# Designing a minibinder against an outer membrane beta-barrel

The target is an outer membrane protein beta-barrel domain-containing protein from Chitinophagaceae.

Target sequence: MKMLLVASMLIGMNVNAQSTASGTDATKVVFFEVGGPGLISVNYDMRFGKTNDGFGFRAGFGGWSLKNSKLLLIPLGLNYITGKNGRDYFEVGAGSTIVSNSDKDPGDGPFKNSFGFISLGYRKQPVDGGYFFKAALVPVFGKGFFWPYYAGVGFGYAF

Starting binder sequence: DIYKIIRKVQDAPNLVFLAPDSKEGRKEIRKRAKELEKIKKETDDLIAKLWLGVQLAVVYAALNN

Predicted starting complex, target first:
């Protein structure tokens, strides 16, 4: 029993310690977004590397609820950010939003079913942490639609 | 109906094929901005108003920039 308990703690500690023992954590962001691939969403974004720039991902949870319909969205994407001053960056990204629609047969069109998106825009992402801002054009596309000038604005915190 | 709002917003920013530096193009963009402002004024949903405000920013950028 002691060996099994210790092994379980060591396995759990190894997973956590491996993440923590990586030392320098990638920049993480939590942000609220109006527009964009989640319609109205809360999102998590993280760099893959240990610098404040480069490749990363975003994942979110969004929705829109009216009297007769409910729309749940999970935007998932990859992005690349680049900049020179440790604060202001240009973003290019792409991904897909998983859509759960209370209407079982909603037809074609934007945000009715799962769709793809591209993100082109700006981030304020302080290298030492702090307030985060993004504004982007977010082309969205799917079965029966293409909307190249859709947009999103996000606010949050980098840490 | 969220899809009615979305369809009207999607139609407004057809900027890729407009000539925004043409007189006819700018008139059409202004017309779509007015339509979106009307939808924004008429909805009681604060979230819809915020969402529309973000999409309107694209339309206004096309008029001025």
């Amino acid at each position: 029993m002691k060996m099994l308990l210790v092994a379980s703690m060591l396995i759990g500690m190894n997973v956590n310690a491996q993440s923590t023992a990586s030392g320098t954590d990638a920049t993480k962001v939590v942000f609220f977004e109006v527009g964009g691939p989640g319609l109205i969403s809360v999102n998590y974004d993280m760099r893959f590397g240990k610098t404040n720039d480069g490749f990363g991902f975003r994942a979110g949870f969004g929705g829109w609820s009216l009297k007769n319909s409910k729309l749940l969205l999970i935007p998932l994407g990859l992005n690349y950010i680049t900049g020179k001053n440790g604060r202001d960056y240009f973003e290019v990204g792409a991904g897909s939003t998983i859509v759960s629609n209370s209407d079982k047969d909603p037809g074609d069109g934007p945000f009715k079913n799962s769709f793809g998106f591209i993100s082109l825009g700006y981030r304020k992402q302080p290298v030492d942490g702090g307030y985060f801002f993004k504004a982007a054009l977010v082309p969205v596309f799917g079965k029966g639609f293409f909307w190249p000038y859709y947009a999103g604005v996000g606010f949050g915190y980098a840490f | 109906d969220i899809y009615k709002i979305i369809r009207k917003v999607q139609d407004a920013p057809n900027l890729v094929f407009l000539a925004p530096d043409s007189k006819e193009g700018r008139k059409e963009i202004r017309k779509r901005a007015k339509e979106l402002e009307k939808i924004k004024k008429e909805t009681d949903d604060l979230i819809a108003k915020l969402w529309l405000g973000v999409q309107l920013a694209v339309v206004y950028a096309a008029l001025n920039n």

All structures and binding outcomes here are computed predictions, not measurements.

## Helix 1 and its target neighbors

Trial 1. When P13->N is introduced into the starting binder, predicted binding improves. In helix 1, proline only grazes the target's Y149. Asparagine lies against the target's W147 and Y149, hydrogen bonding to W147 and the Y149 backbone. Nearby, the binder's N14 gains a hydrogen bond to the target's F146 backbone, and binder F17 meets Y149 as binder L15 leaves it. The new bonds probably help, as may removing a proline from a helix. This variant becomes the working design.

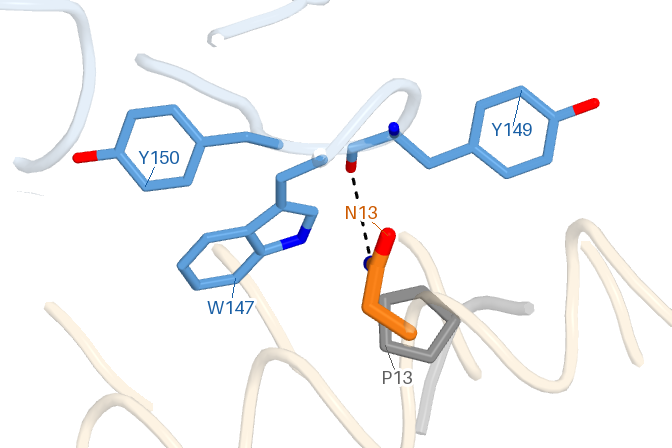
P13->N near the target's W147, Y149 and Y150, with the old side chain in gray, the new one in orange and target residues in blue. These views use one predicted model apiece and draw its polar contacts as dashes; the description keeps to bonds found in a majority of the models.

Trial 2. Against the working design, N13->F with A48->M is predicted to make a poorer binder. Phenylalanine touches the target's W147, Y149 and Y150 but cannot make asparagine's hydrogen bonds, and binder N14 loses its bond too. In helix 3, methionine keeps alanine's contact with the target's W64 and adds L66. The extra nonpolar contact seems not to repay the lost bonds, though neither edit is tested alone. Both are dropped.

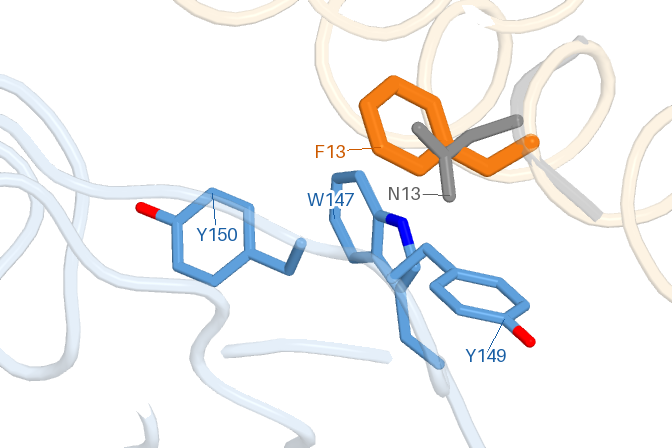
N13->F beside the target's W147, Y149 and Y150.

Trial 3. For D1->N, Y3->L and V54->K together, the predicted direction of binding is downward. Binder position 1 skims the target with either residue. Leucine at 3 stays against the target's L71 and K112 but lacks tyrosine's hydrogen bond to N101. In helix 3, lysine at 54 keeps the target's V34 and bonds to the A151 backbone, but gives up valine's packing with A151, G152 and V153. A charge probably suits this nonpolar patch poorly. None of the edits is kept.

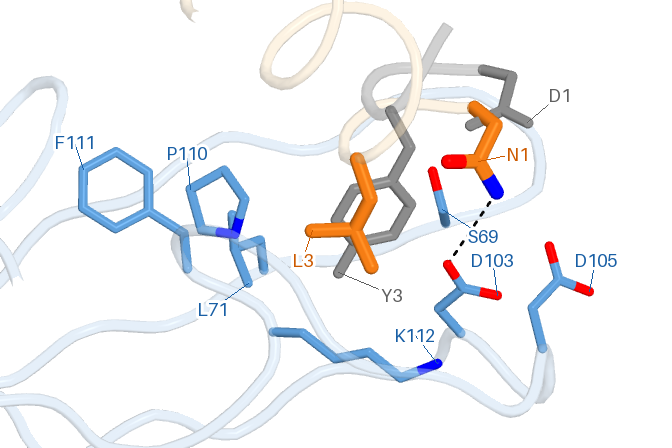
Y3->L and D1->N near the target's S69, L71, D103 and K112.

## The aromatic patch between helices 1 and 3

Trial 4. In the variant with Q10->M and W51->F, predicted binding is stronger than in the working design. Methionine in helix 1 keeps glutamine's contacts with the target's P110 and W147 and adds F145, ring-rich surroundings that suit a flexible nonpolar chain. Phenylalanine in helix 3 still meets the target's L39, W64, W147 and Y150, while giving up I40 and tryptophan's hydrogen bond to Y150. That bond appears dispensable, although the credit cannot be divided between the edits. Both are carried forward.

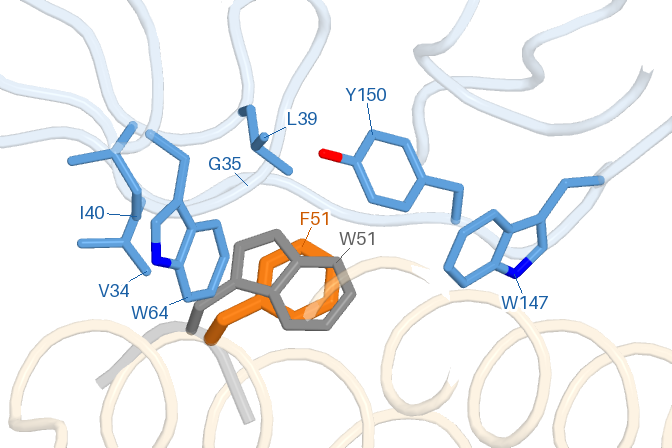
W51->F among the target's L39, I40, W64, W147 and Y150.

Trial 5. Introduce I6->V and V9->T, and there is essentially no shift in predicted binding. The shorter valine at 6 holds the target's P110 and F111 but no longer reaches W147. Threonine, similar in shape to valine, preserves position 9's contact with W147. This stretch of helix 1 seems to tolerate conservative changes. The working design stays as it is.

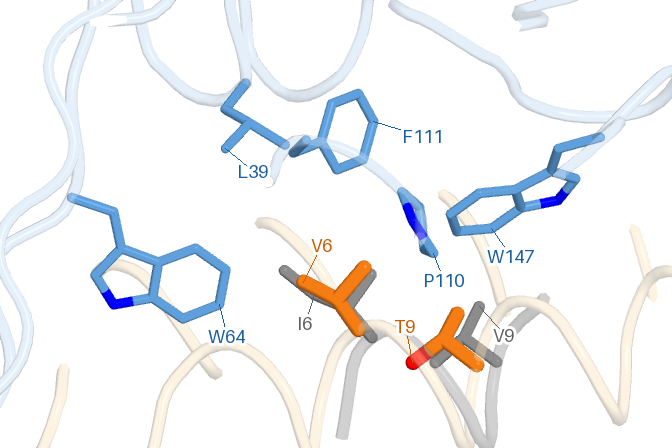
I6->V and V9->T near the target's P110, F111 and W147.

Trial 6. When N13->L and Q55->N enter the working design, predicted binding declines sharply. Leucine at 13 retains only nonpolar contact with the target's Y149. In helix 3, glutamine at 55 rests against the target's Y150 and A151 and hydrogen bonds to the A151 backbone. Asparagine, one carbon shorter, hardly reaches either. Losing polar anchors on both helices plausibly explains the drop, and the pair is discarded.

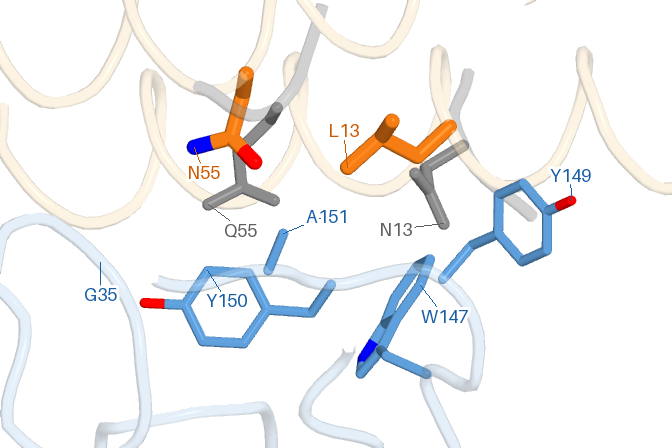
N13->L and Q55->N near the target's W147, Y149, Y150 and A151.

Trial 7. Compared with the working design, F17->L with F51->E is predicted to bind less well. Leucine at 17 in helix 1 keeps the target's Y149 but loses P148. Glutamate at 51 hydrogen bonds to the target's Y150 and G35 backbone and still touches L39, yet forfeits the ring's packing with W64, W147 and Y150. New hydrogen bonds may not cover the cost of putting a charge among these nonpolar groups. Both phenylalanines stay.

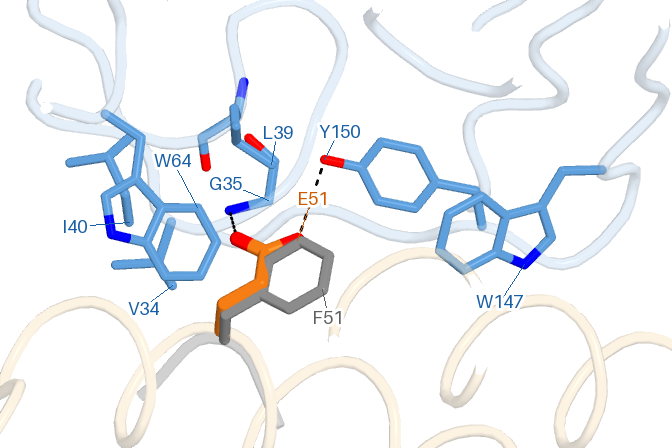
F51->E among the target's G35, L39, W64, W147 and Y150.

## The start of helix 1 and the middle of helix 3

Trial 8. With Y3->K and R7->A, the computed trend in binding is downward. Lysine at 3 forms a salt bridge with the target's D103 and stays near K112, but loses tyrosine's contact with L71 and hydrogen bond to N101. Alanine at 7 gives up arginine's faint contact with the target's D108 to P110 loop. Salt bridges exposed to water often contribute little, so this one may be a poor trade for the tyrosine. Neither edit is retained.

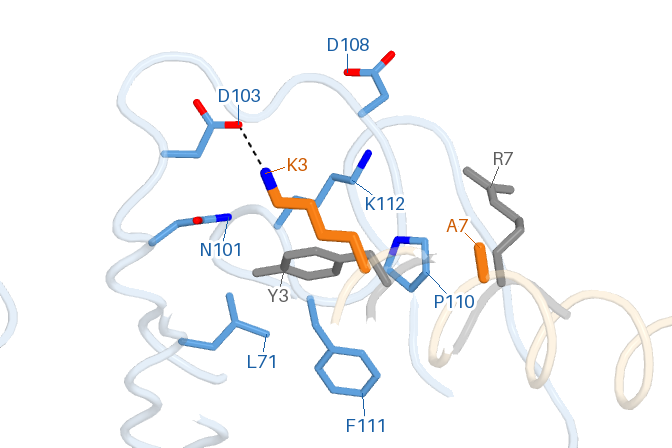
Y3->K and R7->A near the target's L71, N101, D103 and D108.

Trial 9. In the variant with R7->H and V54->A, the modelled interaction is far weaker than in the working design. Histidine at 7 settles against the target's P110. Alanine at 54, however, only brushes the target's V34, whereas valine covers V34, A151 and V153. Leaving this strand surface unfilled is the likelier cause, though histidine may share the blame. The edits are set aside.

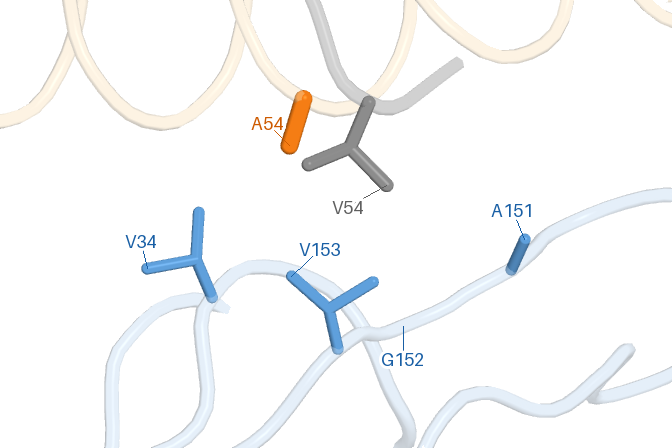
V54->A facing the target's V34, A151, G152 and V153.

Trial 10. Introduce Y3->F, N14->H and F51->N, and the result is a large decline in predicted binding. Phenylalanine at 3 keeps the target's L71 and K112 and adds F111, but has no hydroxyl for N101. Histidine at 14 preserves the bond to the target's F146 backbone. Asparagine at 51 makes only glancing contacts, and the neighboring binder L50 loses the target's V34. Removing the ring at 51 is the largest change in packing and probably the main cost. The working design is unchanged.

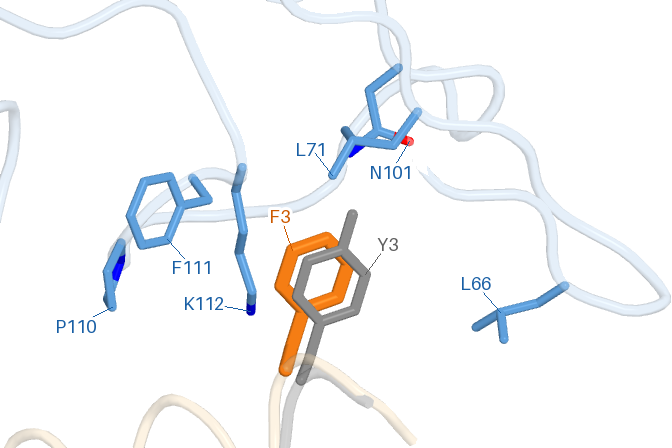
Y3->F near the target's L71, N101, F111 and K112.

Trial 11. When N13->D and F51->V are introduced, predicted binding falls steeply. The binder cannot be placed reliably on the target, so there are no new contacts to interpret. Chemically, aspartate cannot donate a hydrogen bond as asparagine does, and valine is probably too small to span the target's L39, W64, W147 and Y150. Neither edit goes forward.

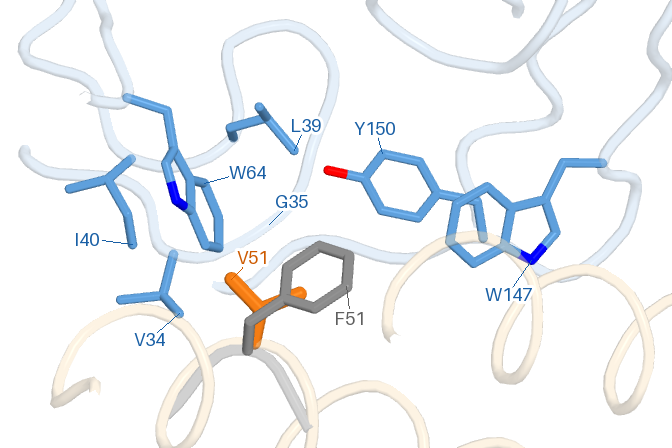
F51->V with the target's L39, W64, W147 and Y150.

Trial 12. Against the working design, F17->K, A48->K and V54->S are predicted to give a much poorer binder. Again the binding position is too uncertain to read. The replaced residues all make nonpolar contacts: 17 with the target's P148 and Y149, 48 with W64, and 54 with V34, A151 and V153. Making them charged or polar at once plausibly undermines both helices' hold. All are dropped.

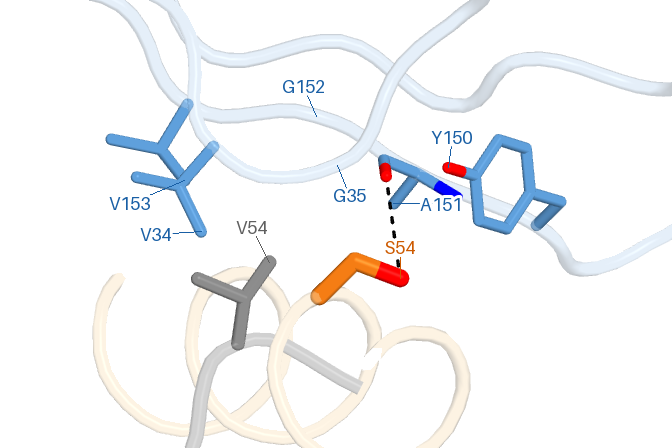
V54->S with the target's V34, A151 and V153.

## Helix 3 and the loop before it

Trial 13. For I2->K, I47->F and V58->I together, the predicted direction of binding is upward. Lysine at 2 keeps the target's W64 and trades L66 for L71. Phenylalanine at 47 extends isoleucine's contacts with the target's I40 and W64 to S65 and L66. Where valine at 58 is marginal, isoleucine nestles against the target's L137, Y149, Y150 and A151, with a backbone hydrogen bond to Y149. Binder A62 also reaches Y149, while binder N13 loses its bond to W147. Fuller packing along helix 3 probably drives the gain, though no edit is isolated. All three join the working design.

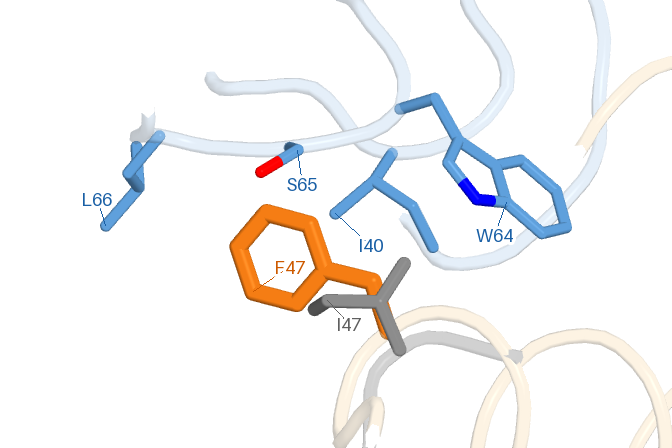
I47->F beside the target's I40, W64, S65 and L66.

Trial 14. In the Q55->Y variant, predicted binding is far weaker than in the working design. No trustworthy arrangement of the complex emerges. Glutamine fits against the target's Y150 and A151 and bonds to the A151 backbone, which a bulky, rigid tyrosine probably cannot reproduce. Together with the shorter asparagine in trial 6, this suggests that the site needs a particular length and shape. Glutamine stays.

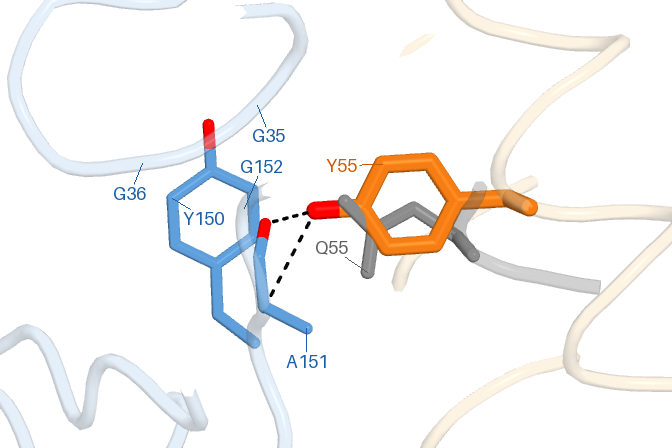
Q55->Y with the target's G35, Y150 and A151.

Trial 15. Introduce D45->S, and predicted binding drops heavily. Aspartate, in the loop before helix 3, hydrogen bonds to the target's W64, while serine makes no lasting contact. Farther along, binder I58 loses its bond to the target's Y149 and its contact with Y150, and binder A62 loses Y149. These distant effects suggest that D45 helps position the whole helix. The edit is rejected.

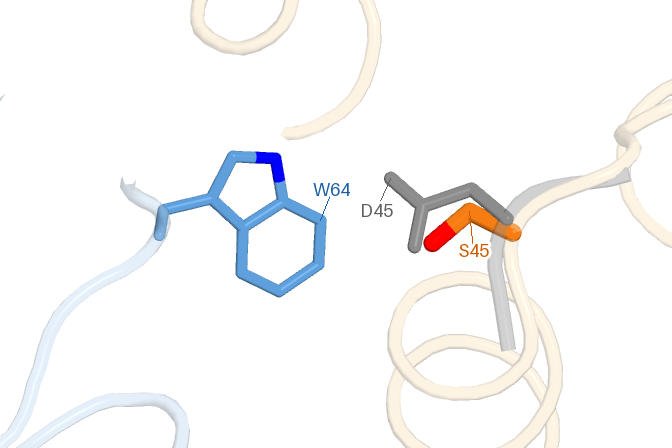
D45->S near the target's W64.

## The edges of the interface

Trial 16. When R7->K and A62->N are made in the working design, predicted binding declines sharply. Lysine at 7 loses arginine's light touch on the target's D108 to P110 loop. Asparagine at 62 only skirts the target's Y149, and binder I58 loses L137, Y150 and its bond to Y149, although binder N13 regains its bond to W147. A larger polar residue at 62 may unseat the end of helix 3, but the contacts explain so large a drop only in part. Neither edit is kept.

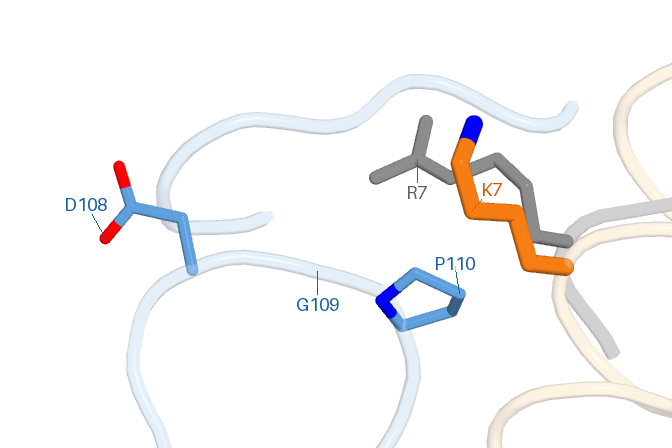
R7->K near the target's D108, G109 and P110.

Trial 17. Against the working design, K2->I with N13->H is predicted to make a better binder. Position 2 returns to isoleucine, which lies along the target's W64, S65, L66 and S69 and lets go of L71. Histidine at 13 keeps asparagine's packing and its bond to the target's Y149 backbone, and restores the hydrogen bond to W147. Binder I6 loses the target's W64, and binder I58 loses L137. A ring that can also hydrogen bond seems well suited to position 13, though either edit could supply the gain. Both are carried forward.

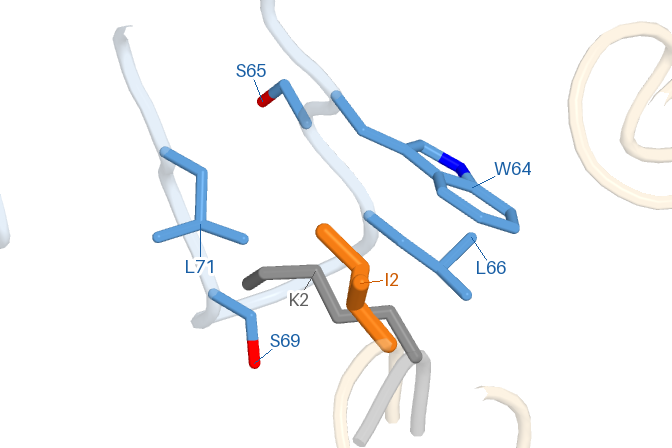
K2->I beside the target's W64, S65, L66, S69 and L71.

## What the predictions favor

The best design overall comes from trial 17 and carries Q10->M, P13->H, I47->F, W51->F and V58->I. It is predicted to bind far better than the starting binder, with a confidently modelled interface.

Final binder sequence: DIYKIIRKVMDAHNLVFLAPDSKEGRKEIRKRAKELEKIKKETDDLFAKLFLGVQLAIVYAALNN

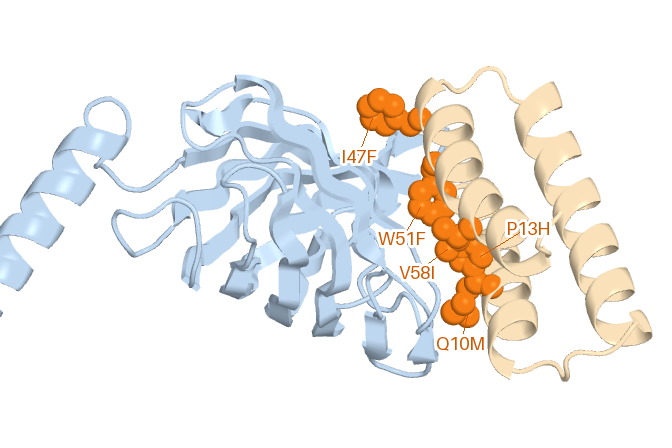
The final complex, with the target in pale blue, the binder in pale orange and the side chains that differ from the start as orange spheres.

The predictions favor two largely nonpolar helix faces against the target's W64, W147, Y149 and Y150 and the nearby strands. On binder helix 3, that means aromatic rings at 47 and 51, valine at 54, isoleucine at 58 and a small alanine at 62. On helix 1, it means nonpolar chains at 2, 6 and 10 and phenylalanine at 17, with some latitude at 6 and 9.

They also favor well-placed hydrogen bonds: tyrosine at 3 to the target's N101, histidine or asparagine at 13 to W147 and the Y149 backbone, aspartate at 45 to W64, and glutamine at 55 to the A151 backbone. Single edits support the choices at 45 and 55, and asparagine over proline at 13. The other preferences are inferred from combined edits.

The changes to avoid, according to these predictions, are shrinking or charging the side chain at 54, removing the ring at 51, putting a purely nonpolar or acidic residue at 13, and replacing Y3, D45 or Q55. A new salt bridge or hydrogen bond is not expected to help when it costs close nonpolar packing.